The target was the 50S ribosomal protein L7ae-like protein from Clostridiaceae, possibly one domain of it: MTDRLEGKKVVGLKQSIKAIRNNMDKKIYLAKDCDGKILKQIEDAADGRTLENIVYVDTMKELGTLCGIDVGATIAVVLHEQE

The starting binder was a nanobody: QVQLQESGGGLVQAGGSLRLSCAASGRTSGIDIYGWYRQAPGKEREFVATIILRVIVHYADSVKGRFTISRDNAKNTVYLQMNSLKPEDTAVYYCAAASLADIGGPPFSASAMAYWGQGTQVTVSS

Structure prediction before any mutation:
Amino acid sequence: MTDRLEGKKVVGLKQSIKAIRNNMDKKIYLAKDCDGKILKQIEDAADGRTLENIVYVDTMKELGTLCGIDVGATIAVVLHEQE
Amino acid sequence: QVQLQESGGGLVQAGGSLRLSCAASGRTSGIDIYGWYRQAPGKEREFVATIILRVIVHYADSVKGRFTISRDNAKNTVYLQMNSLKPEDTAVYYCAAASLADIGGPPFSASAMAYWGQGTQVTVSS
């Protein structure tokens, strides 16, 4: 596994939810040790759209490392490139 | 407790379609995850598809593009639409369920599922 995500991305709940609402989510990364309410917020943001692109990472610390930050991350969204 | 009852299995020719249903009853309010698993003779039970909540879905690579999992909350029923069936899809198909609160491992592992149905046979003739 590479130790970081490639391409344009947003990190954190607010930015990730915004991206999902705008159908910008190429890939969604979610930490398994986060609150289950976050899955409900993701589902609500999709507004009936089926989500097949979630990748689960074991911990928030591991996801933070994949995002290239010094803190844990709950969620990150890799954005579509050629808007 | 939660009871799961599968239906919709049967015999179908290769290239055909079947829709499996899984009716859930009992104390279903805490169930967040439903899944389909299958077991062919002489093989271990393998992951087919899961639905988390209502719209979050995952599929085994071998069925992507051919199978669709969906849920009807009003009926407490989960479906597996199986299209373009192949002989290697022949197996007993099991419905399973879990809550997010109870899962300690990956949501796709059979060992993470708390409730199981009895299974329904799907046979795809060549």
């Amino acid at each position: 596994m590479t130790d970081r995500l490639e391409g344009k991305k947003v990190v954190g709940l607010k930015q990730s939810i915004k991206a999902i609402r705008n159908n910008m989510d190429k890939k969604i990364y979610l930490a398994k040790d986060c609150d289950g309410k976050i899955l409900k917020q993701i589902e609500d943001a999709a507004d009936g759209r089926t989500l097949e692109n979630i990748v689960y990472v074991d911990t928030m610390k591991e996801l933070g490392t994949l995002c290239g930050i010094d803190v844990g991350a709950t969620i990150a969204v890799v954005l579509h490139e050629q808007e | 407790q939660v009871q799961l009852q599968e239906s919709g299995g049967g015999l179908v020719q290769a290239g055909g379609s079947l829709r499996l249903s899984c009716a859930a009853s009992g104390r279903t309010s805490g169930i967040d995850i439903y899944g389909w698993y299958r077991q062919a003779p002489g093989k271990e039970r393998e992951f087919v598809a899961t639905i988390i909540l209502r719209v979050i879905v995952h599929y085994a690579d071998s069925v992507k593009g051919r199978f669709t999992i969906s849920r009807d909350n009003a009926k407490n029923t989960v479906y597996l639409q199986m299209n373009s069936l192949k002989p290697e899809d022949t197996a007993v198909y099991y419905c399973a369920a879990a809550s997010l609160a109870d899962i300690g491992g990956p949501p796709f592992s059979a060992s993470a599922m708390a409730y199981w149905g009895q299974g329904t046979q799907v046979t795809v003739s060549s």

Residues are numbered sequentially along each chain, not by an antibody scheme. All structures and binding effects described here were computed, not measured.

The site spanned a target helix bearing Leu39, Lys40 and Glu43, and a loop and strand running from Gly48 to Tyr56. The binder's CDR2 loop lay across both through residues 53 to 58. From CDR3, Leu100 reached target Leu39, and Phe108 met target Tyr56.

## Mutant 1

Carrying Val55 to Asn and Val57 to Leu, the modelled complex appeared about as stable as the starting one. Asn55 traded packing against target Glu43 and Gly48 for contact with Arg49, including a hydrogen bond to its backbone. Leu57 kept valine's partners. Neither edit was retained.

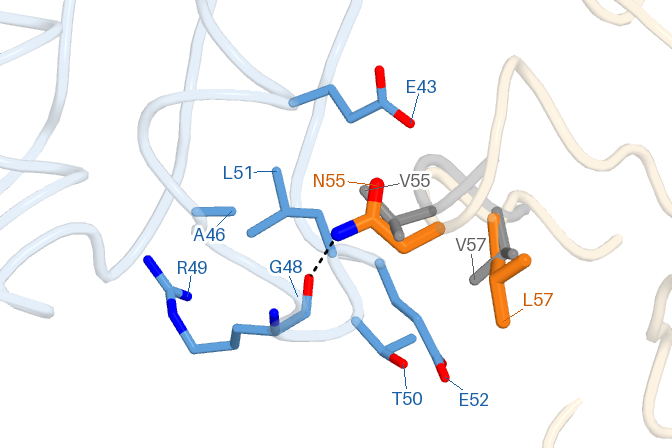
Val55 to Asn and Val57 to Leu (old side chains gray, new orange) beside target Arg49, Thr50 and Leu51 (blue). Dashes in these pictures mark polar contacts in a single prediction; the text goes by what most predictions agree on, which may be fewer bonds.

## Mutant 2

Once the binder acquired His58 to Asn, the complex was predicted to be less stable. Asparagine still touched target Tyr56 but lacked histidine's hydrogen bond to the backbone of target Ile54. Binder Ile56 also lost target Leu51 and Ile54, suggesting a loosened CDR2.

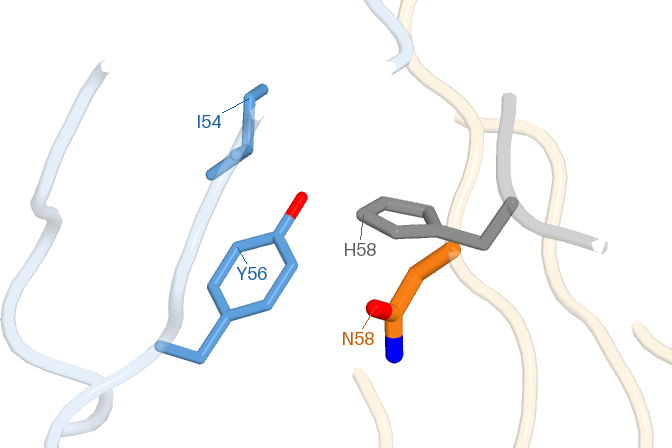
His58 to Asn beside target Ile54 and Tyr56.

## Mutant 3

Computationally, the binder carrying Gly30 to Ser, Val55 to Asn and Val57 to Leu bound comparably to the start, which remained the best design so far. Position 30, in CDR1, made no lasting target contact with either residue. Positions 55 and 57 kept their backbone hydrogen bonds to target Leu51, perhaps explaining their tolerance.

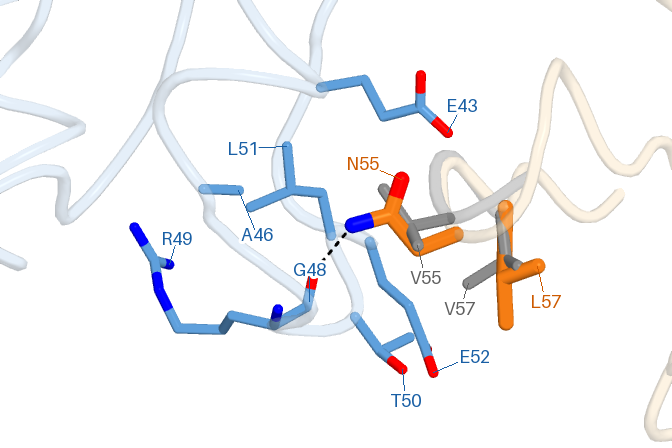
Val55 to Asn and Val57 to Leu near target Gly48 through Glu52.

## Mutant 4

Following Ile56 to Gln, predicted binding was greatly reduced. Isoleucine had nestled among target Leu39, Leu51 and Ile54. The mutant could not be placed reliably, but a polar amide probably suited this hydrophobic patch poorly, shedding water without finding replacement hydrogen bonds.

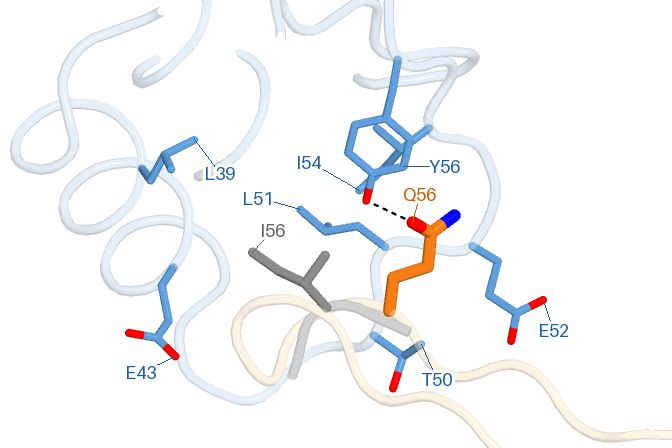
Ile56 to Gln near target Leu39, Leu51 and Ile54.

## Mutant 5

Swapping in His58 to Tyr and Pro106 to Gln gave a much weaker predicted binder. His58 had bonded to the backbone of target Ile54, whereas Pro106, in CDR3, only grazed target Lys32. The larger ring may have fitted badly, but no dependable structure emerged, and the edits were not separated.

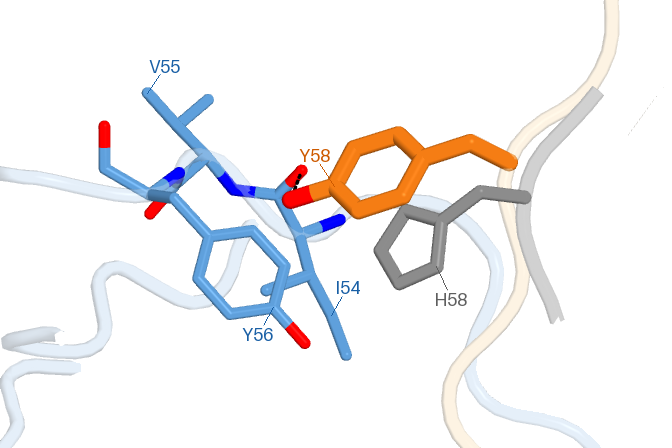
His58 to Tyr beside target Ile54, Val55 and Tyr56.

## Mutant 6

Carrying Ile56 to Val, Val57 to Tyr and His58 to Phe, the modelled complex appeared far less stable than the start. Its geometry was uncertain. Together the edits shortened a hydrophobic anchor, added bulk beside target Thr50 and Glu52, and removed a hydrogen-bonding side chain; any could have contributed.

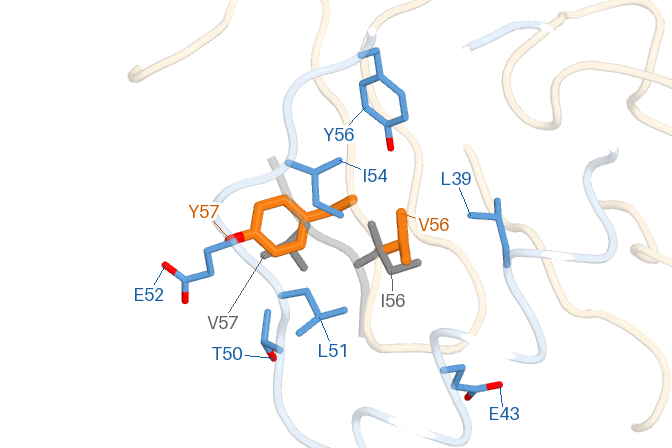
Ile56 to Val and Val57 to Tyr near target Leu39, Thr50 and Glu52.

## Mutant 7

With Val57 to Leu and Pro107 to Asp, the complex was predicted to be more stable, and this became the best design so far. Leu57 preserved valine's contacts, while Asp107 gave up proline's glancing touch on target Tyr56.

Nearby packing shifted. Binder Ile56 exchanged target Leu51 and Ile54 for Ile42 and Glu43 on the helix, and binder Ile52 replaced Leu53 against target Leu39. This reseating may explain the gain, though neither edit could be credited alone.

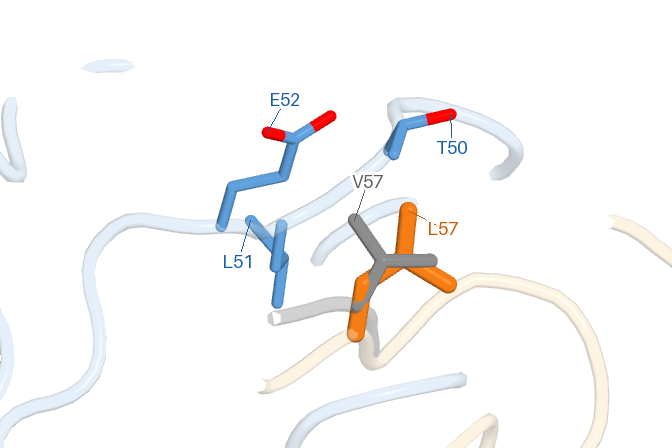
Val57 to Leu beside target Thr50, Leu51 and Glu52.

## Mutant 8

Computationally, the binder carrying Leu53 to Lys, Leu57 to Ser and Phe108 to Leu bound far less favorably than the best design so far. No trustworthy arrangement was found. Lysine may have been repelled by target Lys40, while the smaller side chains at 57 and 108 offered less surface to target Thr50, Glu52 and Tyr56.

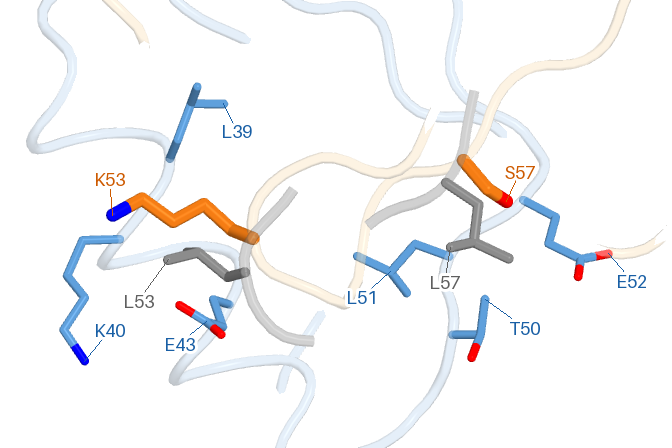
Leu53 to Lys and Leu57 to Ser near target Lys40, Glu43 and Thr50.

## Mutant 9

Following Gly105 to Leu and Pro106 to Tyr, predicted binding fell sharply. Leu105 merely brushed target Lys32. Tyr106 kept proline's contacts with target Leu30, Lys32 and Tyr56 but exchanged Cys34 for Leu39. Binder Ile56 lost target Ile42 and Glu43, although new contacts formed elsewhere, so the size of the loss was not clearly explained.

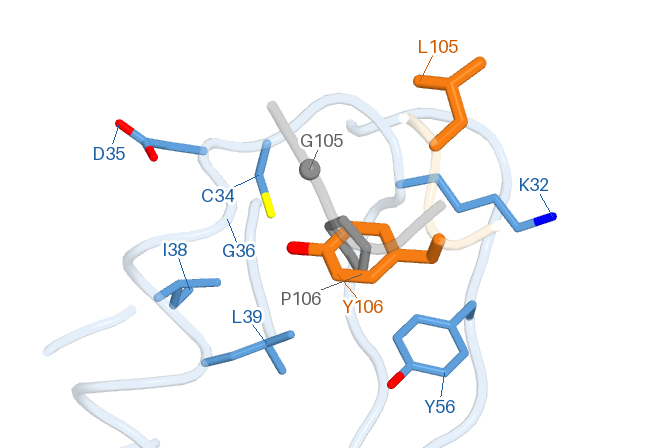
Gly105 to Leu and Pro106 to Tyr near target Lys32, Leu39 and Tyr56.

## Mutant 10

Swapping in Tyr59 to Trp and Pro106 to Leu left a weaker predicted binder. Yet Trp59 settled against target Glu52, and Leu106 added target Gly36, Leu39 and a backbone hydrogen bond with Lys32. Binder Val55 lost a hydrogen bond to target Glu43, and binder Ile56 again left target Ile42 and Glu43. These losses may have outweighed the additions.

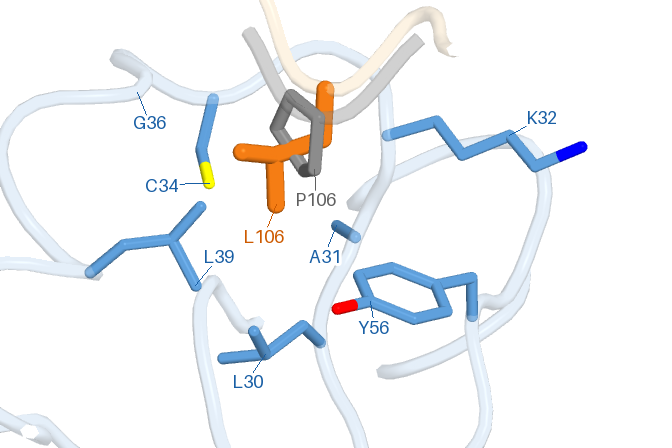
Pro106 to Leu near target Leu30, Lys32, Leu39 and Tyr56.

## Mutant 11

Carrying Leu53 to His, the modelled complex appeared much less stable than the best design so far. Leucine had rested against target Lys40 and Glu43, whose charged tips sit on nonpolar stems. The mutant's placement was unresolved, but a polar ring plausibly covered those stems less well.

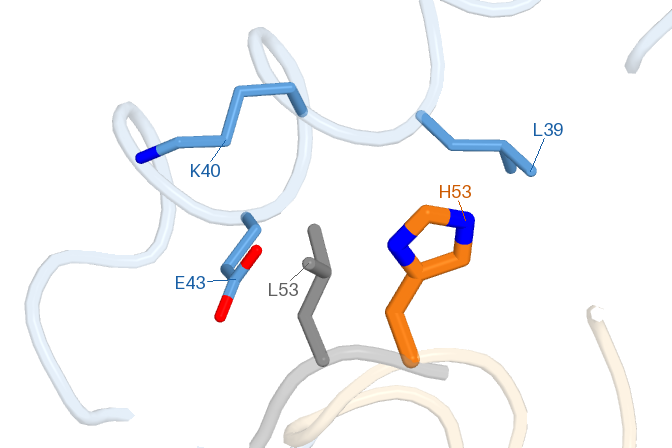
Leu53 to His beside target Leu39, Lys40 and Glu43.

## Mutant 12

Once the binder acquired Ala98 to Val and Gly104 to Pro, the complex was expected to be less stable. Position 98 stayed off the interface. Gly104 had shared a backbone hydrogen bond with target Gly36, whereas proline only skimmed Cys34. Proline restricts the backbone and lacks an amide hydrogen, which may explain the loss, although an indirect effect of Val98 remained possible.

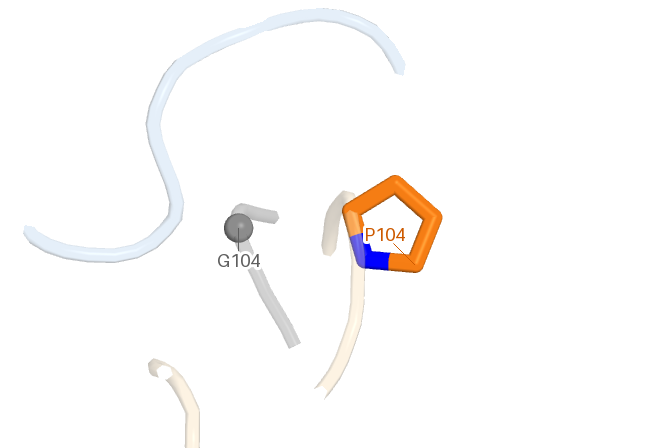
Gly104 to Pro, with no target residue near enough to draw.

## Mutant 13

Computationally, the binder carrying Leu53 to Asn and Leu57 to Phe bound far less favorably. Its contacts could not be assigned. As with histidine, a polar residue at 53 may have spoiled packing against target Lys40 and Glu43, though the ring at 57 could also have contributed.

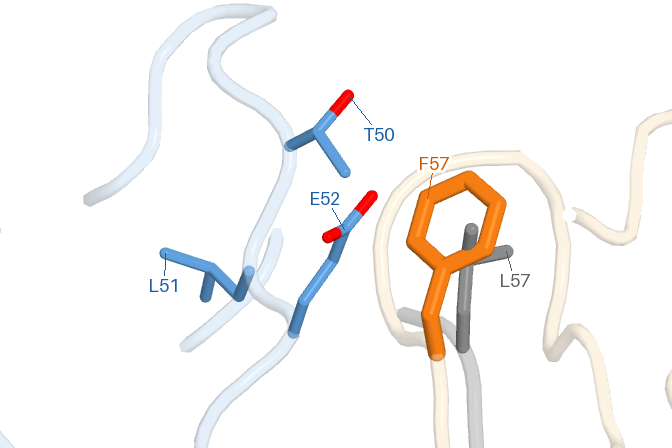
Leu57 to Phe beside target Thr50, Leu51 and Glu52.

## Mutant 14

Following Arg54 to Lys, Ile56 to Lys and Leu57 to His, predicted binding was greatly reduced. No convincing binding mode remained. Arg54 had formed a salt bridge with target Glu43, and Leu57 had covered target Thr50 and Glu52. Burying a charge at 56 was a plausible cost, echoing glutamine there, but it was not isolated.

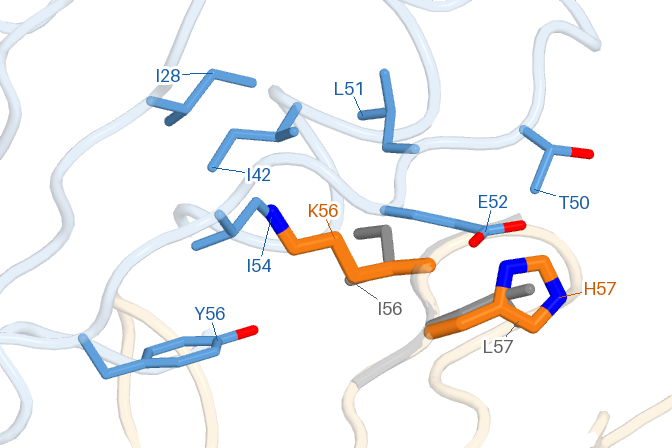
Ile56 to Lys and Leu57 to His, overlaid on the earlier design's pose, near target Ile42, Leu51 and Glu52.

## Mutant 15

Swapping in His58 to Asn gave a stronger predicted binder, which became the best design so far. Asn58 kept the packing against target Tyr56 and added a hydrogen bond to it. In mutant 2, the same edit had sacrificed a bond to target Ile54. Here histidine already lacked that bond, so there was apparently less to lose.

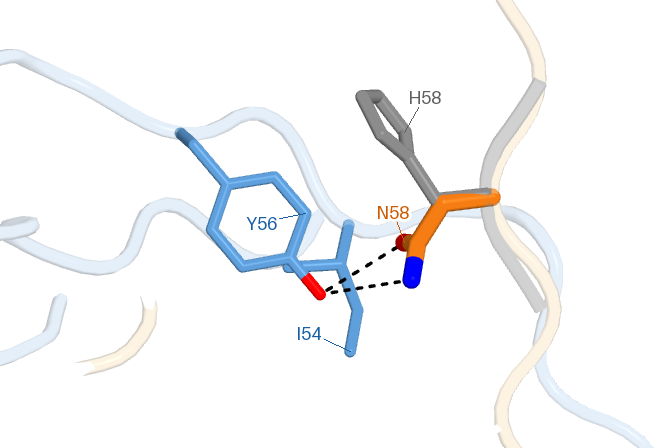
His58 to Asn beside target Ile54 and Tyr56.

## Mutant 16

Carrying Val55 to Asn, Gly105 to Arg and Pro106 to Leu, the modelled complex appeared more stable, and all three edits were kept. Where glycine had scarcely reached the target, Arg105 lay against target Lys32 and formed a salt bridge with Asp58, also bonding to its backbone. Leu106 gained a backbone hydrogen bond with target Lys32, and Asn55 bonded to the backbone of target Arg49.

The charge pair was an attractive explanation, since the other edits had appeared in mutants that brought no gain, but Arg105 was never tested alone.

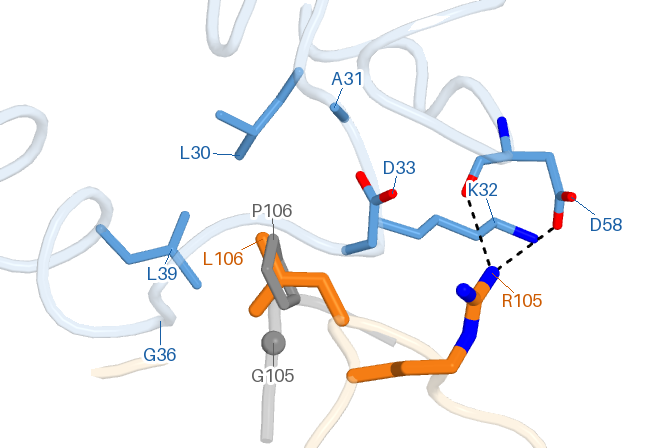
Gly105 to Arg and Pro106 to Leu near target Leu30, Lys32 and Asp58.

## Mutant 17

With Leu53 to Val and Leu57 to Phe, the complex was predicted to be less stable than the best design so far. The shorter Val53 kept target Glu43 but lost Leu39 and Lys40, while Phe57 retained leucine's partners. Thinner packing on the helix was a likely cause, despite a new salt bridge between binder Asp32 and target Lys40.

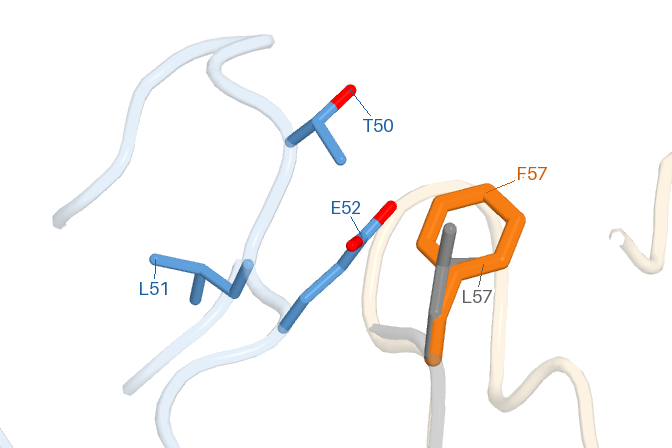
Leu57 to Phe beside target Thr50, Leu51 and Glu52.

## The design and its site

The best design overall was mutant 16: QVQLQESGGGLVQAGGSLRLSCAASGRTSGIDIYGWYRQAPGKEREFVATIILRNILNYADSVKGRFTISRDNAKNTVYLQMNSLKPEDTAVYYCAAASLADIGRLDFSASAMAYWGQGTQVTVSS

It carried Val55 to Asn, Val57 to Leu, His58 to Asn, Gly105 to Arg, Pro106 to Leu and Pro107 to Asp. It was predicted to bind far better than the start, with a confidently modelled interface.

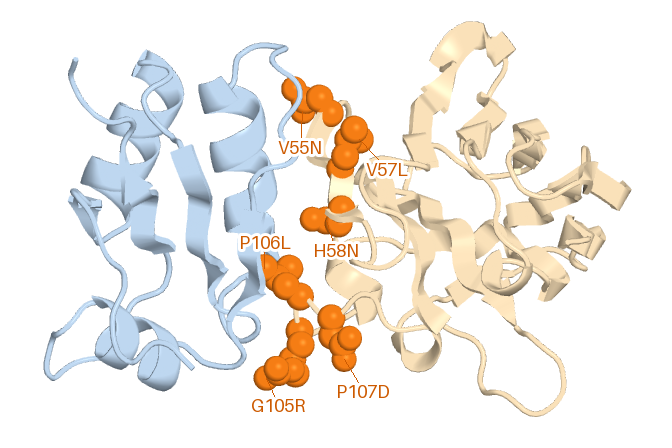
The final complex, with the target pale blue, the binder pale orange and side chains that differ from the start as orange spheres.

The predictions favored aliphatic side chains at the center of CDR2: Leu53 against the target helix, and Ile56 between target Leu39 and Leu51. Around them, they favored backbone pairing of binder Asn55 and Leu57 with target Leu51 and, once CDR2 had shifted, a small amide at 58 bonding to target Tyr56. In CDR3, the preferred combination kept Gly104, directed a positive charge from 105 toward target Asp58, and set hydrophobic Leu106 and Phe108 against target Tyr56.

They disfavored polar or charged residues at binder positions 53 and 56, along with combinations that shortened either, placed aromatic rings at 57, enlarged the ring at 58, or introduced Pro104 or Tyr106. Added contacts alone did not ensure a predicted gain, and an edit's value could depend on the design that received it.